An aspartate at the end of a short helix offers a binder both a negative charge and backbone groups for hydrogen bonding. It sits beside a second aspartate and a proline-rich loop on our target, the acyl-coenzyme A thioesterase THEM4 from Sphingobium. The binder is a nanobody. Every structure here is a model, and each gain, loss or neutral effect is estimated by computation rather than measured.

Target: MDSDLVSEEPRRPWIYDPEDEDLLSHDGRWRQRRRIAELLRALKRLALRANLDEGALSQFERKLARQVRTFKGTAEIGDRTEYMASQGLVGPRNRLALEMSGVIGRSNAASLPMRFFRSQDGKVCAEVHPDNSHEGPPGYLHGGLIAALFDEFLGLAQDDLPGPPGLTGTLSVRYLSPTPIDERLTLMLRSAEEDGRKRLLKGELWARDQPTASCDALFIQPREEG

Starting nanobody: DVQLVESGGGVVQPGGSLRLSCVASGYAVSSLYVGWYRQAPGKEREKVAHITISGRTEYADSAKGRFTISRDESKNTVYLQMNSLRPEDTAAYYCRAAGRYLRRVYWGQGTLVTVSS

Predicted structure:
Amino acid sequence: MDSDLVSEEPRRPWIYDPEDEDLLSHDGRWRQRRRIAELLRALKRLALRANLDEGALSQFERKLARQVRTFKGTAEIGDRTEYMASQGLVGPRNRLALEMSGVIGRSNAASLPMRFFRSQDGKVCAEVHPDNSHEGPPGYLHGGLIAALFDEFLGLAQDDLPGPPGLTGTLSVRYLSPTPIDERLTLMLRSAEEDGRKRLLKGELWARDQPTASCDALFIQPREEG
Amino acid sequence: DVQLVESGGGVVQPGGSLRLSCVASGYAVSSLYVGWYRQAPGKEREKVAHITISGRTEYADSAKGRFTISRDESKNTVYLQMNSLRPEDTAAYYCRAAGRYLRRVYWGQGTLVTVSS
Repeated sequence: MDSDLVSEEPRRPWIYDPEDEDLLSHDGRWRQRRRIAELLRALKRLALRANLDEGALSQFERKLARQVRTFKGTAEIGDRTEYMASQGLVGPRNRLALEMSGVIGRSNAASLPMRFFRSQDGKVCAEVHPDNSHEGPPGYLHGGLIAALFDEFLGLAQDDLPGPPGLTGTLSVRYLSPTPIDERLTLMLRSAEEDGRKRLLKGELWARDQPTASCDALFIQPREEG
Repeated sequence: DVQLVESGGGVVQPGGSLRLSCVASGYAVSSLYVGWYRQAPGKEREKVAHITISGRTEYADSAKGRFTISRDESKNTVYLQMNSLRPEDTAAYYCRAAGRYLRRVYWGQGTLVTVSS
């Protein structure tokens, strides 16, 4: 790599690049899976507040039940790690490890997808855009979902740090003010410290120009050979 | 399980160059935190260079400006390009890897580098 091209700055995680051709070119079904997840997310958002009468509700219920029965008869992808290995996806293009994640997996309809980016000063950030299906208090993002967003955001921020990533040991969230839905929110990594196998990351969640929550997350790094 | 196999070691004169390779199997190198370590006879193992999962590189002071760590995802391989080699670089070189879903750190068997006039 040319001297100007040998960067100390991290490459963006492949999960955040919707144009990541490595994953999608390997198996076009993942493009379809992402599209299905998008449709399911839209359906739950719209259906949650749709004002339907009993007849329309019955028709909708029957249509959904039919689809559920269809999938019940279909072969399942087993353990996510085993599936990835069996498809050869553990090699150079194993970005599918996060594709089915319950928090950020783009092919998982339960997720609230994050878009990672870097601030001008090089800090790891992510954007999310919650809707009415993520409400806790009316108009505001559920505090449990805020914790899940911090866990995933700070966990992935470790990919940019020296040393091996750890697993969450403790997650301590402070709720500073109500976090709105239907707005772009920004997660920001503020600091990372290490003490032996312990790694403490601090993050903040912002709505516009106001911080609404902060998190101290303790991760435990893997042991040396046992 | 993950396996790491180092190669590229050998005997070289001071000022020479070598490229070490660490081929990973069982896990994608792009999802691994990979580092090169070395151990000279009678000394403790020390970090030389590493590449983070996101692709950031960092170097020990003794390696800065002379060594370059890189990875080739298509070959599932991490390299250590060693230039301007000195007798003090003589050691066994080991590849070390860890990943998000791995419960332990993995080491290769090592490759010997000897720098002598």

Numbering is sequential along each chain, not an antibody scheme. The aspartates are the target's Asp159 and Asp160, and the loop includes Pro162, Pro164 and Pro165. The nanobody's CDR2 meets the aspartates, while CDR3 reaches target Asp159, the loop and the tail from Pro222 onward. The starting design is our first lead.

## I53H/S54D/R56H in CDR2

With I53H/S54D/R56H, the modelled interaction gets much weaker. In the current lead, binder Ile53 rests against target Asp159 and Pro165, Ser54 hydrogen-bonds to both aspartates, and Arg56 forms a salt bridge with Asp160. The mutant cannot be placed reliably. Adding a negative charge and removing a positive one beside two carboxylates plausibly causes repulsion, though the three mutations cannot be judged separately.

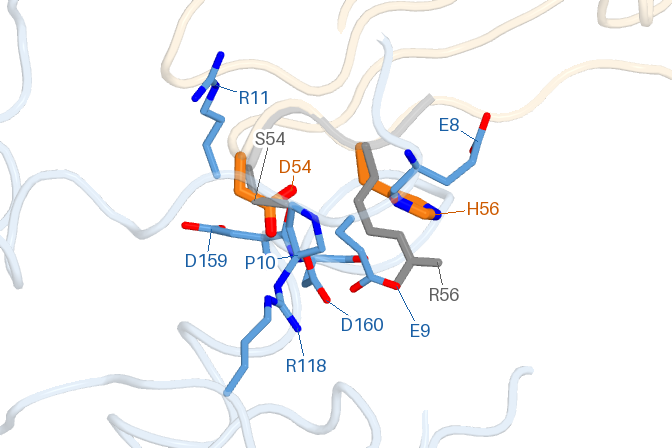
S54D and R56H laid onto the earlier pose, with old side chains gray, new ones orange and target residues, including Arg118, Asp159 and Asp160, blue. Here and below, any dashes link polar atoms that lie close in one sampled model; a bond that most other predictions lack is treated as absent in the text.

## G99S/R103P/R104F in CDR3

G99S/R103P/R104F is predicted to boost binding. Binder Arg103 and Arg104 only graze target Pro222 and Arg223. In the mutant, which sits somewhat differently, Pro103 makes a backbone hydrogen bond with Arg223, and Phe104 lies against Arg223, Glu225 and Gly226. Ser99 remains marginal, while binder Arg100 trades target Leu156 for Pro165, Gly166 and Leu167. Less positive charge near Arg223 and a stiffer loop may both help. All three mutations carry forward.

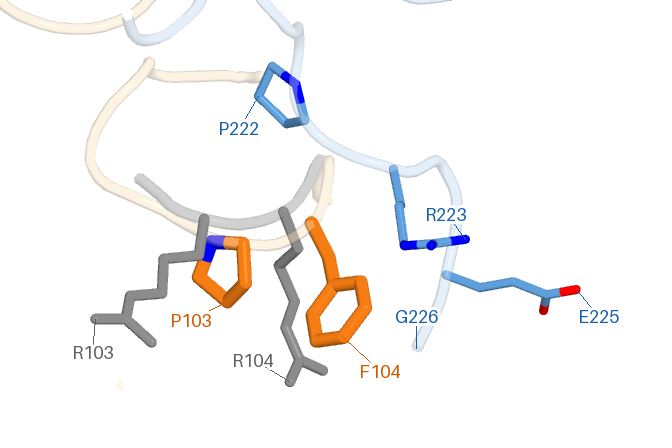
R103P and R104F beside target Pro222, Arg223, Glu225 and Gly226.

## S30T/S31A/R56Y in CDR1 and CDR2

For S30T/S31A/R56Y, predicted binding falls sharply. The two binder serines merely brush target Asp159's neighbour in the site, Asn94, whereas Arg56 pairs with Asp160, despite lying near the target's Arg118. The mutant has no dependable pose. The lost salt bridge is the natural suspect, but the CDR1 mutations could also contribute.

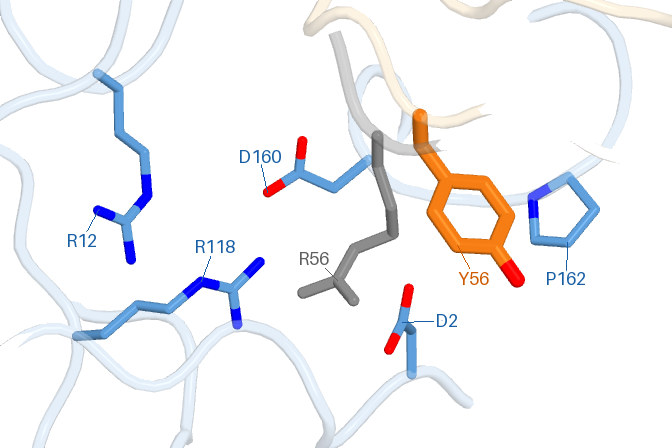
R56Y with target Arg12, Arg118, Asp160 and Pro162.

## Y59T in CDR2

Y59T makes the modelled interaction stronger and joins the current lead. Neither tyrosine nor threonine touches the target consistently here. The new contacts appear nearby, with binder His50 against target Pro162 and Thr52 against Asp160. The effect seems indirect, perhaps through the way CDR2 settles.

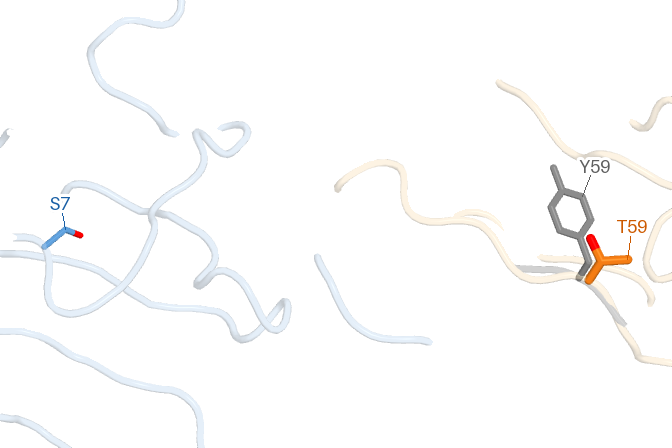
Y59T with target Ser7.

## T52H/S54N/R100I in CDR2 and CDR3

T52H/S54N/R100I is predicted to diminish binding greatly. In the current lead, binder Thr52 and Ser54 hydrogen-bond to the backbone of target Asp159, and Arg100 forms a salt bridge with its side chain and a hydrogen bond to the Gly155 backbone. No convincing complex emerges for the mutant. Isoleucine cannot supply arginine's polar bonds, and the larger CDR2 side chains may crowd the helix end. Any of these could be responsible.

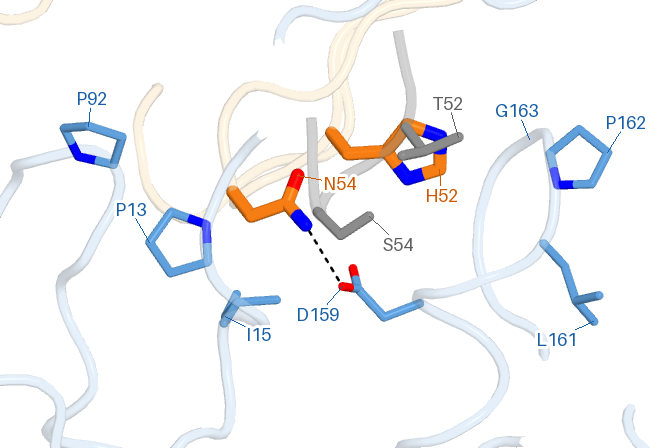
T52H and S54N near target Asp159, Leu161, Pro162 and Gly163.

## T52S in CDR2

The modelled interaction becomes far weaker with T52S. Binder Thr52 hydrogen-bonds to the target's Asp159 backbone and leans on Asp160; with serine, the nanobody's placement is uncertain. Serine keeps the hydroxyl and lacks only a methyl group, so that methyl may provide packing or hold the hydroxyl in position. A chemically conservative mutation can still be costly.

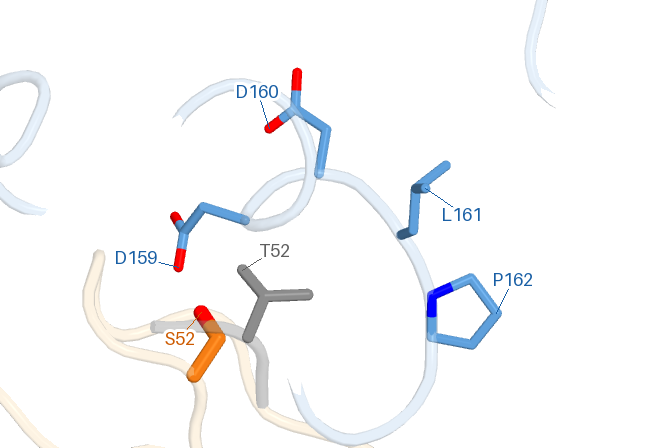
T52S with target Asp159, Asp160, Leu161 and Pro162.

## S99G in CDR3

S99G, a return to the starting residue, leaves predicted binding essentially unchanged. Either residue only skims target Pro165. Binder Arg100 loses touch with target Gly166 and Leu167, and Pro103 loses its hydrogen bond to Arg223, without evident cost. This suggests that the earlier CDR3 gain owes more to positions 103 and 104. The current lead keeps Ser99.

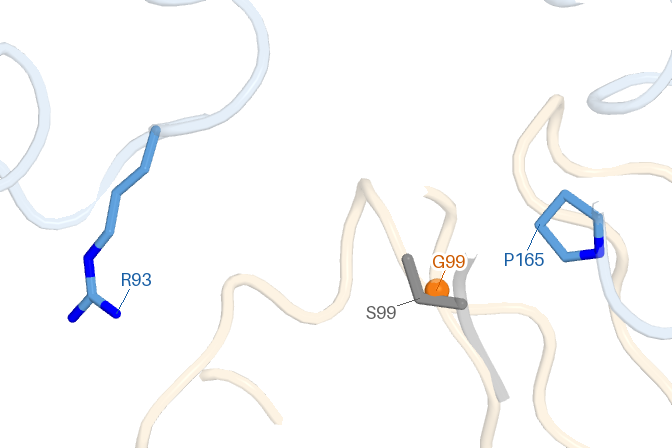
S99G with target Arg93 and Pro165.

## A28P in CDR1

A28P neither boosts nor diminishes predicted binding appreciably. A faint contact from binder Ala28 to target Gly91 gives way to an equally faint one from proline to Val90, and binder Glu58 picks up target Leu5. Position 28 appears peripheral, and alanine stays.

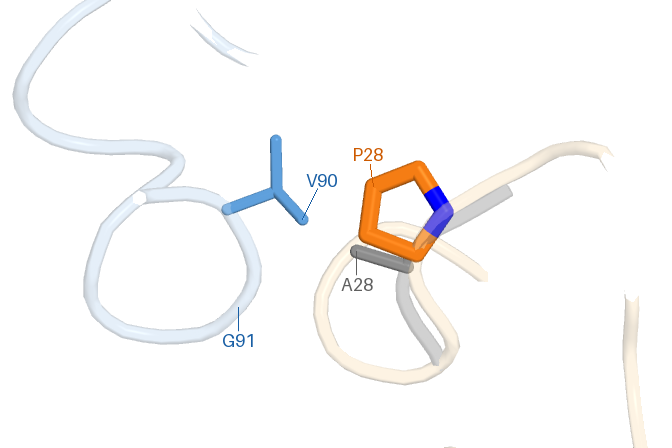
A28P beside target Val90 and Gly91.

## I53T/R100W/F104K in CDR2 and CDR3

Under I53T/R100W/F104K, the modelled interaction weakens severely. The mutant, which finds no reliable position, replaces binder Ile53 against target Pro165, Arg100 paired with Asp159, and Phe104 along Arg223 and Glu225. Threonine offers less nonpolar surface, tryptophan cannot form a salt bridge, and lysine brings positive charge back toward Arg223. Each is a plausible liability, and none is isolated.

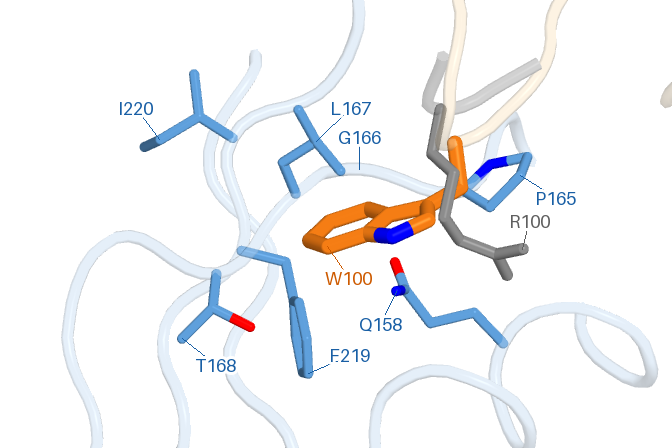
R100W laid onto the earlier pose, near target Gln158, Pro165, Gly166 and Leu167.

## A98G in CDR3

A98G is predicted to boost binding, and it carries forward. Binder Ala98 presses against target Pro164, whereas glycine only lightly touches Pro164 and Pro165. Meanwhile, binder Arg100 gains a backbone hydrogen bond with Pro165. Removing the methyl probably gives CDR3 the room or flexibility to make that bond.

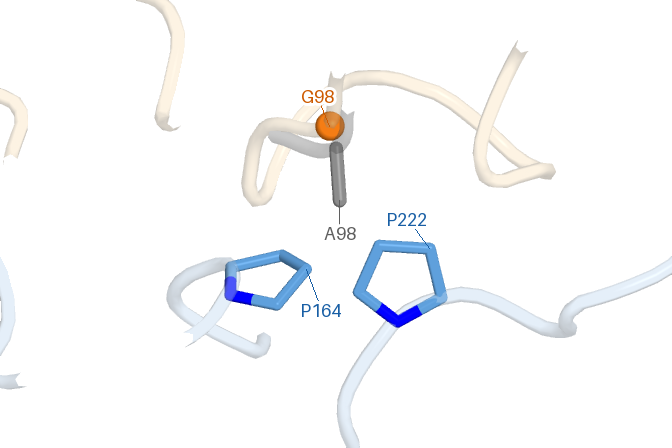
A98G with target Pro164 and Pro222.

## G98K in CDR3

With G98K, predicted binding drops steeply. Binder Gly98 lies just off target Pro164 and Pro165, and the lysine mutant yields no trustworthy pose. Glycine fares better than alanine and far better than lysine, which suggests there is little space against these rigid rings.

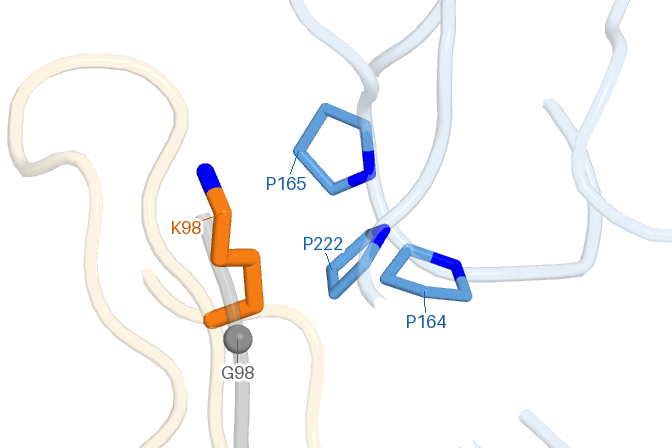
G98K with target Pro164, Pro165 and Pro222.

## Y27D/A28M/F104D in CDR1 and CDR3

Y27D/A28M/F104D leaves the modelled interaction much weaker. The nanobody moves, and two previously uninvolved positions reach the target: Met28 contacts Pro92, and Asp27 grazes Pro92 through Asn94. Binder Asp104, however, gives up phenylalanine's contacts with target Arg223 and Glu225. Binder Arg100 regains Leu156 but loses its hydrogen bonds to Gly155 and Pro165. The CDR1 contacts seem poor compensation for a loosened CDR3, although no single mutation can be blamed.

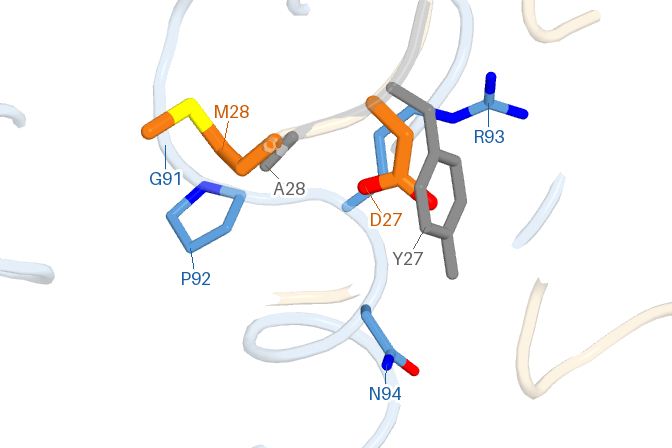
Y27D and A28M, with the old binder laid onto the new pose, beside target Gly91, Pro92, Arg93 and Asn94.

## T57L in CDR2

Predicted binding holds steady with T57L. Binder Thr57 scarcely reaches target Glu8, and leucine makes no lasting contact. A backbone hydrogen bond appears between binder Val105 and target Glu225, but brings no clear benefit. Threonine is retained.

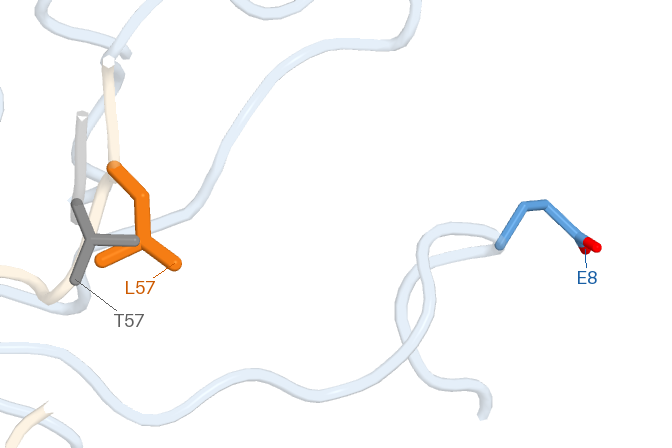
T57L with target Glu8.

## F104L in CDR3

F104L has little effect on the modelled interaction. Like phenylalanine, binder Leu104 lies against target Arg223 and Glu225, and binder Trp107 adds a hydrogen bond to Glu225. Nonpolar bulk seems sufficient here, with no need for an aromatic ring. The current lead keeps Phe104.

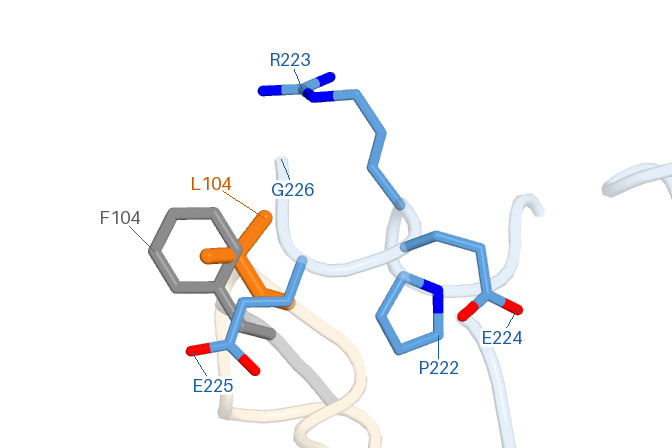
F104L along the target's tail, from Pro222 to Gly226.

## What the target asks of a binder

The best design overall carries Y59T/A98G/G99S/R103P/R104F. Its predicted binding is far stronger than that of the start, and its modelled interface is moderately confident.

Final nanobody: DVQLVESGGGVVQPGGSLRLSCVASGYAVSSLYVGWYRQAPGKEREKVAHITISGRTETADSAKGRFTISRDESKNTVYLQMNSLRPEDTAAYYCRAGSRYLPFVYWGQGTLVTVSS

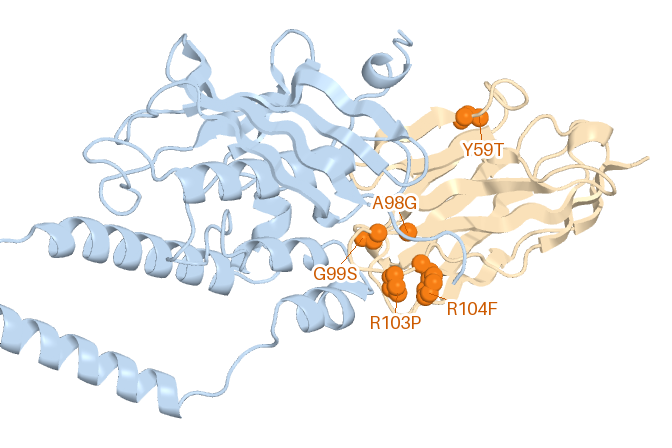
The final complex, with the target pale blue, the binder pale orange and side chains that differ from the start as orange spheres.

The predictions favor a binder that surrounds target Asp159 and Asp160 with hydrogen-bond donors and positive charge. That means threonine at binder position 52, where even serine falls short, together with nonpolar Ile53, small polar Ser54, and arginines at 56 and 100. Support for the last four comes from their contacts and from combined mutations only. Threonine is preferred to tyrosine at 59, apparently indirectly.

Against the target's proline-rich loop, the models keep binder Tyr33 and His50 and favor glycine at 98. Along the tail, they favor Pro103 together with phenylalanine or leucine at 104, while binder Val105 hydrogen-bonds to the Arg223 backbone and Arg96 pairs with Glu224. Binder positions 28, 57 and 99 tolerate the single mutations tried.

The predictions argue against bulk at binder position 98 and, less directly, against an acid facing the two aspartates, the loss of Arg56 or Arg100, and a charged side chain at 104.